# Minibinder mutations against a Pseudobutyrivibrio stage 0 sporulation protein A homolog

This site on the Pseudobutyrivibrio stage 0 sporulation protein A homolog posed a mixed chemical problem. Hydrophobic side chains lay among glutamates, largely on loops, so a binder had to cover nonpolar surface while accommodating charge and exposed backbone.

Target sequence: MKILIIEDTALKFASISRVLKNAGFIEIDSEKNLEDGLKTIESSVKSDDKYGVIITDMWYPREDLGLEEPCGLELVETVKARGYDIPVIICSSQQYRCENALGEVLYKENEDWNKELLISLVKKAYNINKTKGENNE

Starting binder, a 73-residue helical design: MASVRERAEAVLAILKEMGRAFKEAFDDVYRRTGSVNEAFAAYLELRKGASYKEYERLFKEYRELYKELKRQQ

In silico complex, binder last:
Amino acid sequence: MKILIIEDTALKFASISRVLKNAGFIEIDSEKNLEDGLKTIESSVKSDDKYGVIITDMWYPREDLGLEEPCGLELVETVKARGYDIPVIICSSQQYRCENALGEVLYKENEDWNKELLISLVKKAYNINKTKGENNE
Amino acid sequence: MASVRERAEAVLAILKEMGRAFKEAFDDVYRRTGSVNEAFAAYLELRKGASYKEYERLFKEYRELYKELKRQQ
Repeated sequence: MKILIIEDTALKFASISRVLKNAGFIEIDSEKNLEDGLKTIESSVKSDDKYGVIITDMWYPREDLGLEEPCGLELVETVKARGYDIPVIICSSQQYRCENALGEVLYKENEDWNKELLISLVKKAYNINKTKGENNE
Repeated sequence: MASVRERAEAVLAILKEMGRAFKEAFDDVYRRTGSVNEAFAAYLELRKGASYKEYERLFKEYRELYKELKRQQ
């Protein structure tokens, strides 16, 4: 299962990526802004090599050098509106409750954070995709 | 005369202050309502307003200053 991480902070990306790789999820791509994230998602849908899950921060720029905007929420709503059918996990330094996300994980640099919840949500996405693949037979 | 670096720093400081205001506007609605949907709707209205247009103008200026700084390295 291929994972897309949208995160503009290198240390946070490395930390999340390490947790996922240790759990056996090795196919990881990244983008740092909303425009590039949406382009990459669209390309994956059209190429029949769709991401199984997207992990996004809440606050990051729309485009390079831009100010942080609530792009994680815009991503969740856009993925839903466009019918891509990809689960989205929000992994943010602030706790938000987002109805259209698969789940939310509170991230903290240099402190304990719920890595087990992140892994659990990624496994949930894997099982959702596995069921879809069986039905598309 | 302000150098390219001094102008870039000044514009960036203004952009950061605008960003803090935009985030506080979102967080204010979220704190009051508990709803990300309501906070996001308020943010979309903010994006239609004069404050966001001014952000876009200053951001365009900052991008040009940033490119100039990279050429001077």

All structures and binding effects here were computed and would need confirming by experiment. Each mutant was made from, and compared with, the best binder so far, called the template.

## 1. Positions 19, 59 and 66

The predicted outcome of p.Gly19Leu, p.Phe59His and p.Tyr66Leu for target engagement was a loss. On helix 1, Leu19 reached target Trp59 and Glu68. On helix 3, His59 hydrogen-bonded to the backbone of target Leu65, but Leu66 lacked the tyrosine's contact with that residue. The binder also shifted, obscuring each mutation's share.

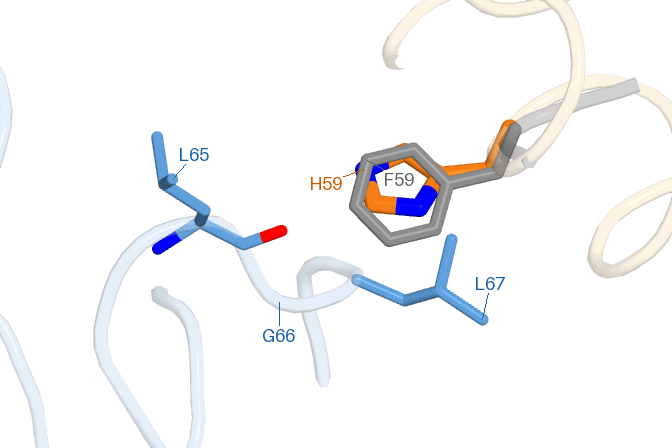
Binder p.Phe59His beside target Leu65, Gly66 and Leu67, with the old binder overlaid on the new pose (old side chain gray, new orange, target blue). Here and below, any dashes link polar atoms that lie close in one sampled model; the text counts only contacts that most of the models share.

## 2. Positions 40 and 63

Between the template and the p.Phe40Ile, p.Arg63Glu mutant, the better predicted binder was the template. Ile40, on helix 2, retained target Pro70 and Leu73 but no longer reached Glu74. The charge reversal on helix 3 replaced a salt bridge to target Glu63 with a probable repulsion.

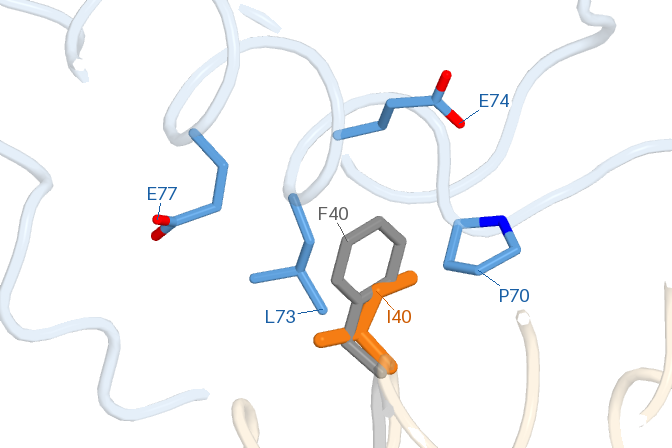
Binder p.Phe40Ile with target Pro70, Leu73, Glu74 and Glu77.

## 3. Positions 30, 55 and 59

With p.Tyr30Phe, p.Tyr55Gln and p.Phe59Tyr, the modelled complex was less stable. Replacing the tyrosines at binder positions 30 and 55 removed hydrogen bonds to the backbone of target Arg97 and Leu67, respectively, suggesting that their hydroxyls helped secure these loops. The new tyrosine also lost contact with target Glu63.

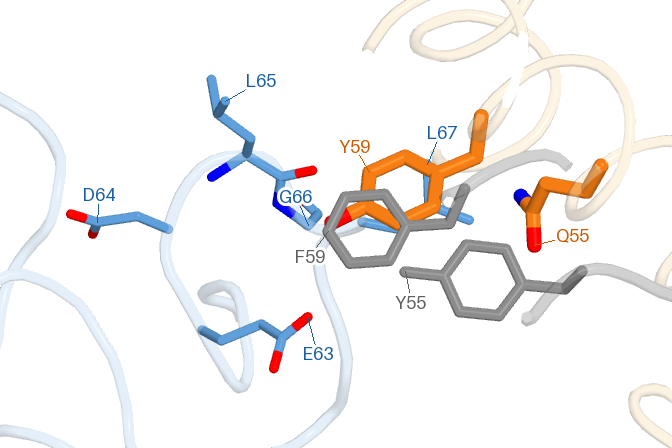
Binder p.Phe59Tyr and p.Tyr55Gln along the target loop from Glu63 to Leu67.

## 4. Positions 43 and 66

The p.Tyr43Ile, p.Tyr66Glu mutant was predicted to bind far more weakly than the template. On helix 2, Tyr43 had hydrogen-bonded to target Glu69 and rested against Pro70; the shorter, nonpolar isoleucine did neither. Binder Tyr52 lost its hold on that glutamate too, while the new Glu66 only grazed target Leu65.

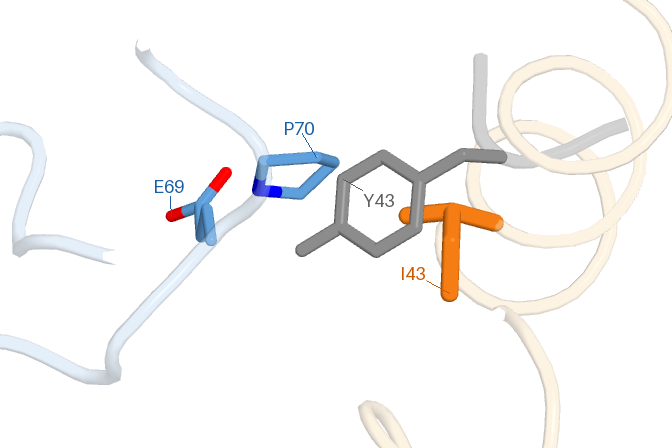
Binder p.Tyr43Ile with target Glu69 and Pro70.

## 5. Positions 23 and 40

Together, p.Lys23Arg and p.Phe40Tyr made predicted binding weaker. Arg23, on helix 1, stayed against target Trp59 but hydrogen-bonded to Ser93 instead of Gln94. Tyr40 lost contact with target Glu74. Binder Tyr52 and Tyr55 also gave up hydrogen bonds, so the cost may have spread beyond the mutated positions.

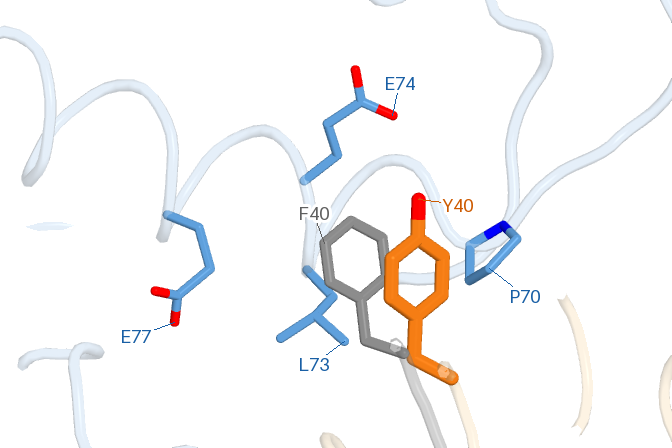
Binder p.Phe40Tyr with target Pro70, Leu73, Glu74 and Glu77.

## 6. Positions 2 and 63

The computed effect of p.Ala2Pro and p.Arg63Lys on target engagement was an improvement. Position 2, in the binder's N-terminal loop, made no lasting target contact before or after, and Lys63 preserved the salt bridge to target Glu63. The contacts therefore left the gain unexplained. This mutant became the template.

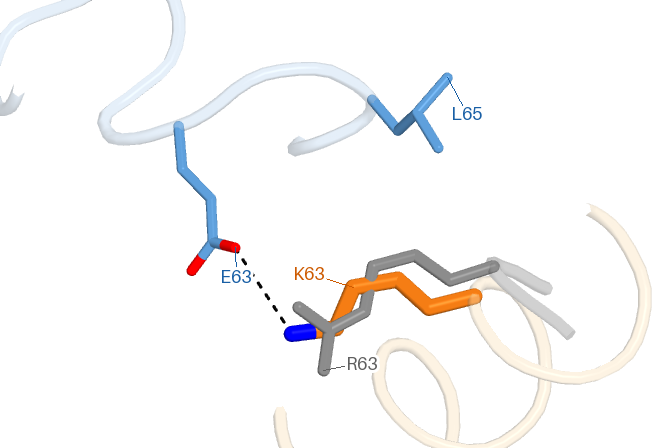
Binder p.Arg63Lys with target Glu63 and Leu65.

## 7. Positions 1, 35 and 36

Of the template and the p.Met1Gly, p.Ser35Asp, p.Val36Ile mutant, neither was clearly the better predicted binder. The first two mutations lay in binder loops without persistent target contacts. On helix 2, isoleucine's extra carbon added target Tyr96 to the existing contacts with Leu73 and Cys98. The template was retained.

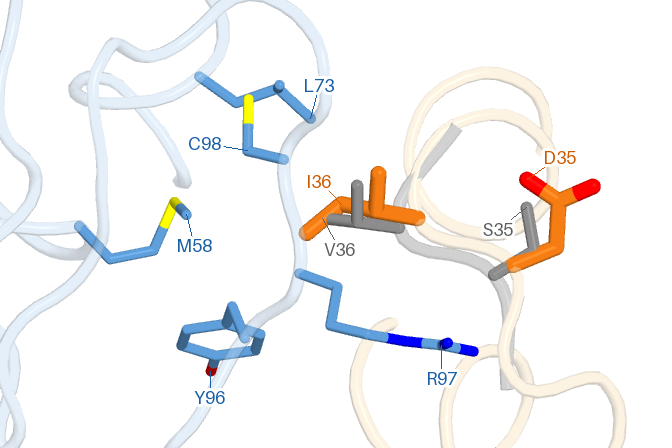
Binder p.Val36Ile and p.Ser35Asp, shown with target Met58, Leu73, Tyr96, Arg97 and Cys98.

## 8. Positions 27 and 40

Given p.Asp27Met and p.Phe40Trp, the complex was expected to be about as stable as before. Met27, on helix 1, only brushed the target, much like the aspartate. Trp40 kept phenylalanine's contacts with target Pro70, Leu73 and Glu74, suggesting room for a larger ring, although binder Arg47 lost its salt bridge to target Glu69. Neither mutation was adopted.

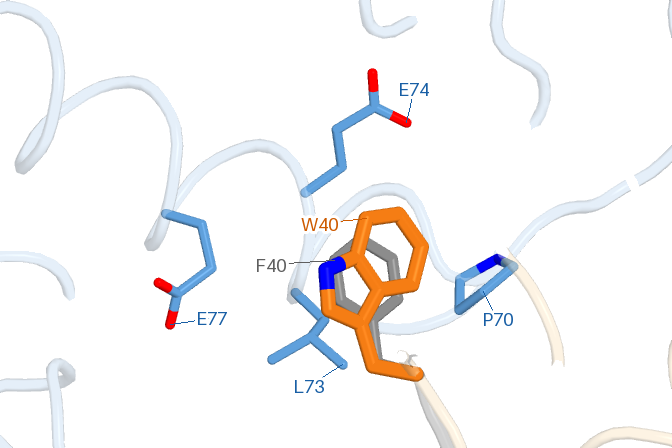
Binder p.Phe40Trp with target Pro70, Leu73, Glu74 and Glu77.

## 9. Positions 22, 26 and 62

Set against the template, the p.Phe22Leu, p.Phe26Leu, p.Tyr62Pro mutant was a much weaker binder in the model. On helix 1, Leu22 traded target Leu67 for Trp59, while Leu26 covered less than the phenylalanine had, losing target Leu73 and Tyr96. Pro62 abandoned target Leu65 and, lacking a backbone NH, may have disturbed helix 3.

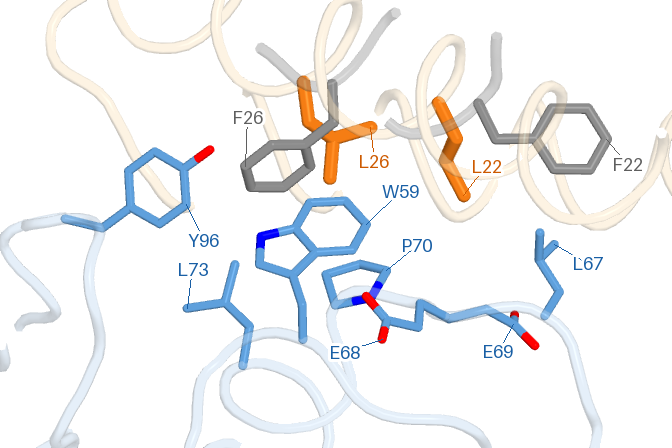
Binder p.Phe26Leu and p.Phe22Leu with target Trp59, Leu67, Pro70, Leu73 and Tyr96.

## 10. Positions 30, 47 and 59

Combining p.Tyr30His, p.Arg47Lys and p.Phe59Trp weakened computed binding. Locally, the changes looked benign: His30 and the new tryptophan hydrogen-bonded to the backbone of target Arg97 and Leu65, respectively, and Lys47 kept the salt bridge to target Glu69. However, the tryptophan left target Glu63, and binder Phe22, Phe26 and Phe40 each lost a contact, possibly outweighing those bonds.

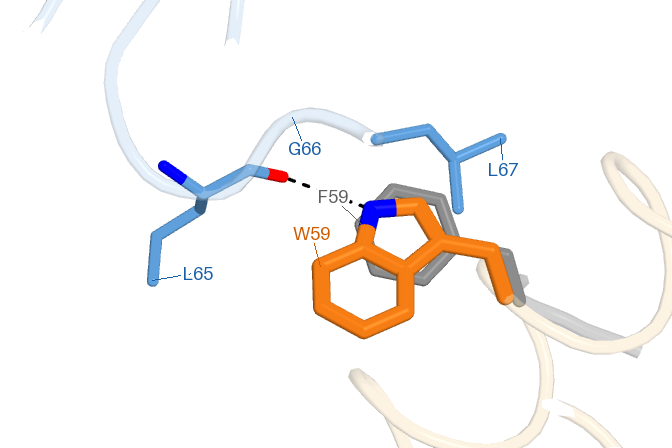
Binder p.Phe59Trp with target Leu65, Gly66 and Leu67, the old binder overlaid on the new pose.

## 11. Positions 27, 43 and 66

For p.Asp27Glu, p.Tyr43Thr and p.Tyr66His, the predicted result was a loss of engagement. The longer Glu27 hydrogen-bonded to target Tyr96, and His66 stayed against target Leu65. Thr43, however, scarcely reached target Pro70 and lost the bond to Glu69, suggesting that a hydroxyl needed tyrosine's length to be useful there.

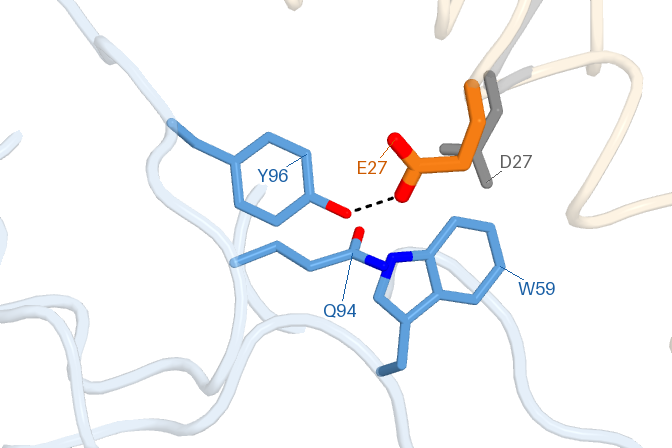
Binder p.Asp27Glu with target Trp59, Gln94 and Tyr96.

## 12. Positions 36 and 43

Between the template and the p.Val36Leu, p.Tyr43Phe mutant, the template was expected to bind better. Leu36 added contacts with target Met58 and Tyr96. Phe43 still lay against target Glu69 and Pro70 but could not hydrogen-bond. The missing hydroxyl was a plausible cause, though the second mutation and a shift of the binder left this uncertain.

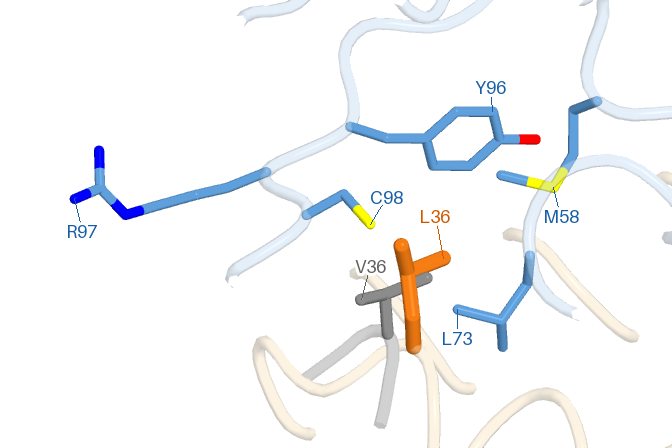
Binder p.Val36Leu with target Met58, Leu73, Tyr96, Arg97 and Cys98.

## 13. Positions 27 and 36

With p.Asp27Met and p.Val36Ile, the modelled complex remained roughly as stable. Met27 only skimmed target Gln94 and Tyr96, while Ile36 kept target Leu73 and exchanged Cys98 for Tyr96. Both mutations again appeared tolerated, and the template stood.

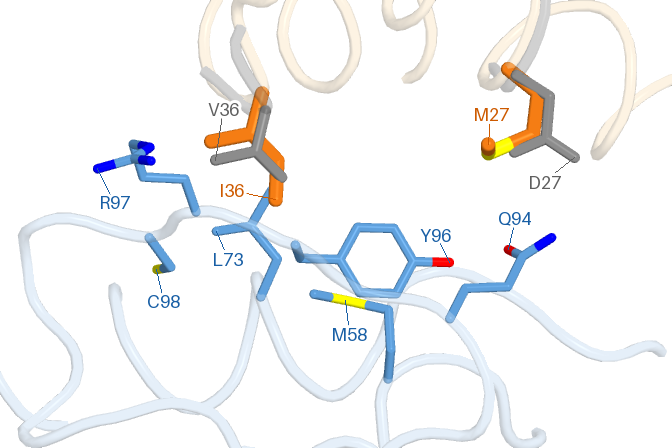
Binder p.Val36Ile and p.Asp27Met with target Leu73, Gln94, Tyr96 and Cys98.

## 14. Positions 40, 47 and 59

The p.Phe40Arg, p.Arg47Gln, p.Phe59Leu mutant was a far weaker predicted binder than the template. Arg40 formed a salt bridge with target Glu74 but left Pro70. Neutral Gln47 lost the bridge to target Glu69, and binder Tyr43 lost its hydrogen bond there. Leu59 touched only target Gly66. The new ion pair apparently could not offset these losses.

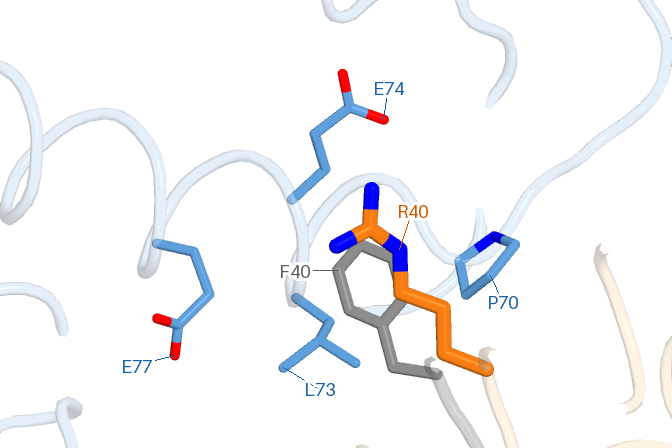
Binder p.Phe40Arg with target Pro70, Leu73, Glu74 and Glu77.

## 15. Positions 55 and 62

On helix 3, p.Tyr55Glu and p.Tyr62Val made modelled binding weaker. Glu55 still touched target Leu67 but lost the backbone hydrogen bond, as glutamine had, and brought negative charge toward an acidic loop. The small Val62 hardly reached target Leu65, where the tyrosine had rested.

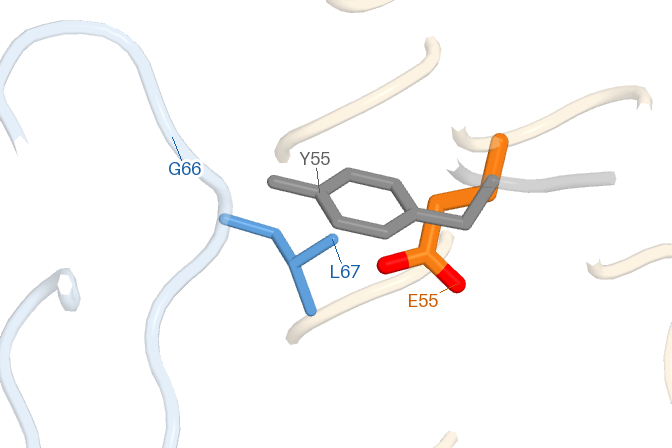
Binder p.Tyr55Glu with target Gly66 and Leu67.

## 16. Positions 19, 36 and 40

The predicted outcome of p.Gly19Ala, p.Val36Ile and p.Phe40Trp was improved engagement. Ala19 settled against target Leu67, which glycine had only grazed, and binder Leu15 joined it as Phe22 withdrew. Ile36 contacted target Leu73, Tyr96 and Arg97, while Trp40 exchanged target Pro70 for Glu77. Binder Arg47 ended up paired with target Glu74 instead of Glu69.

Ile36 and Trp40 had each appeared in neutral mutants, so the small, helix-favoring alanine was a plausible contributor, but no mutant isolated it. All three were kept.

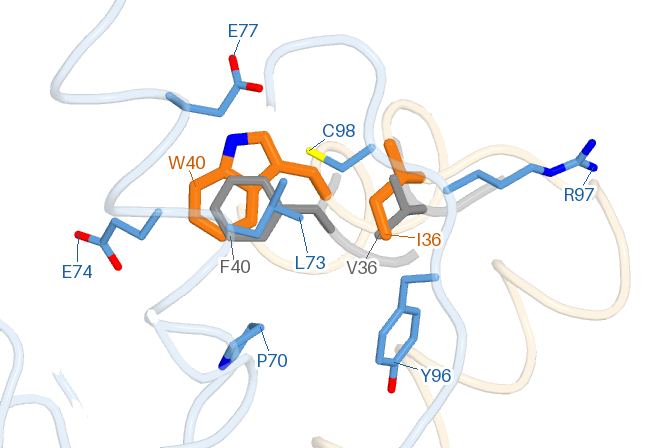
Binder p.Val36Ile and p.Phe40Trp with target Pro70, Leu73, Glu74, Glu77, Tyr96 and Arg97.

## The final design and the target's preferences

The best design carried p.Ala2Pro, p.Gly19Ala, p.Val36Ile, p.Phe40Trp and p.Arg63Lys. It had a confidently modelled interface and was predicted to bind better than the starting design.

Final sequence: MPSVRERAEAVLAILKEMARAFKEAFDDVYRRTGSINEAWAAYLELRKGASYKEYERLFKEYKELYKELKRQQ

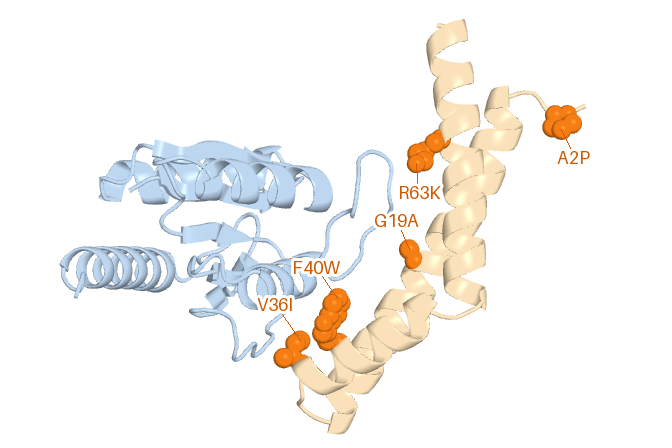
The final complex, with the target pale blue, the binder pale orange and side chains differing from the start as orange spheres.

Because mutations came in groups, preferences at single positions remained inferences. The predictions favored hydrophobic coverage around target Trp59, Pro70 and Leu73, supplied by binder Phe26, valine or isoleucine at 36, and phenylalanine or tryptophan at 40. Along target Leu65 to Leu67, they favored alanine at binder position 19 and aromatic rings at 59, 62 and 66.

The favored polar contacts came from binder Tyr43 and Tyr52 to target Glu69, Tyr30 and Tyr55 to the target backbone, and Lys23 to target Gln94. Positive side chains at binder positions 47 and 63 suited the target's glutamates, while position 27 was more permissive.

The predictions argued against replacing Tyr43, shrinking the interface aromatics, putting proline within helix 3, or placing acids at binder positions 55, 63 and 66. They also disfavored gaining a new polar contact at the expense of existing packing.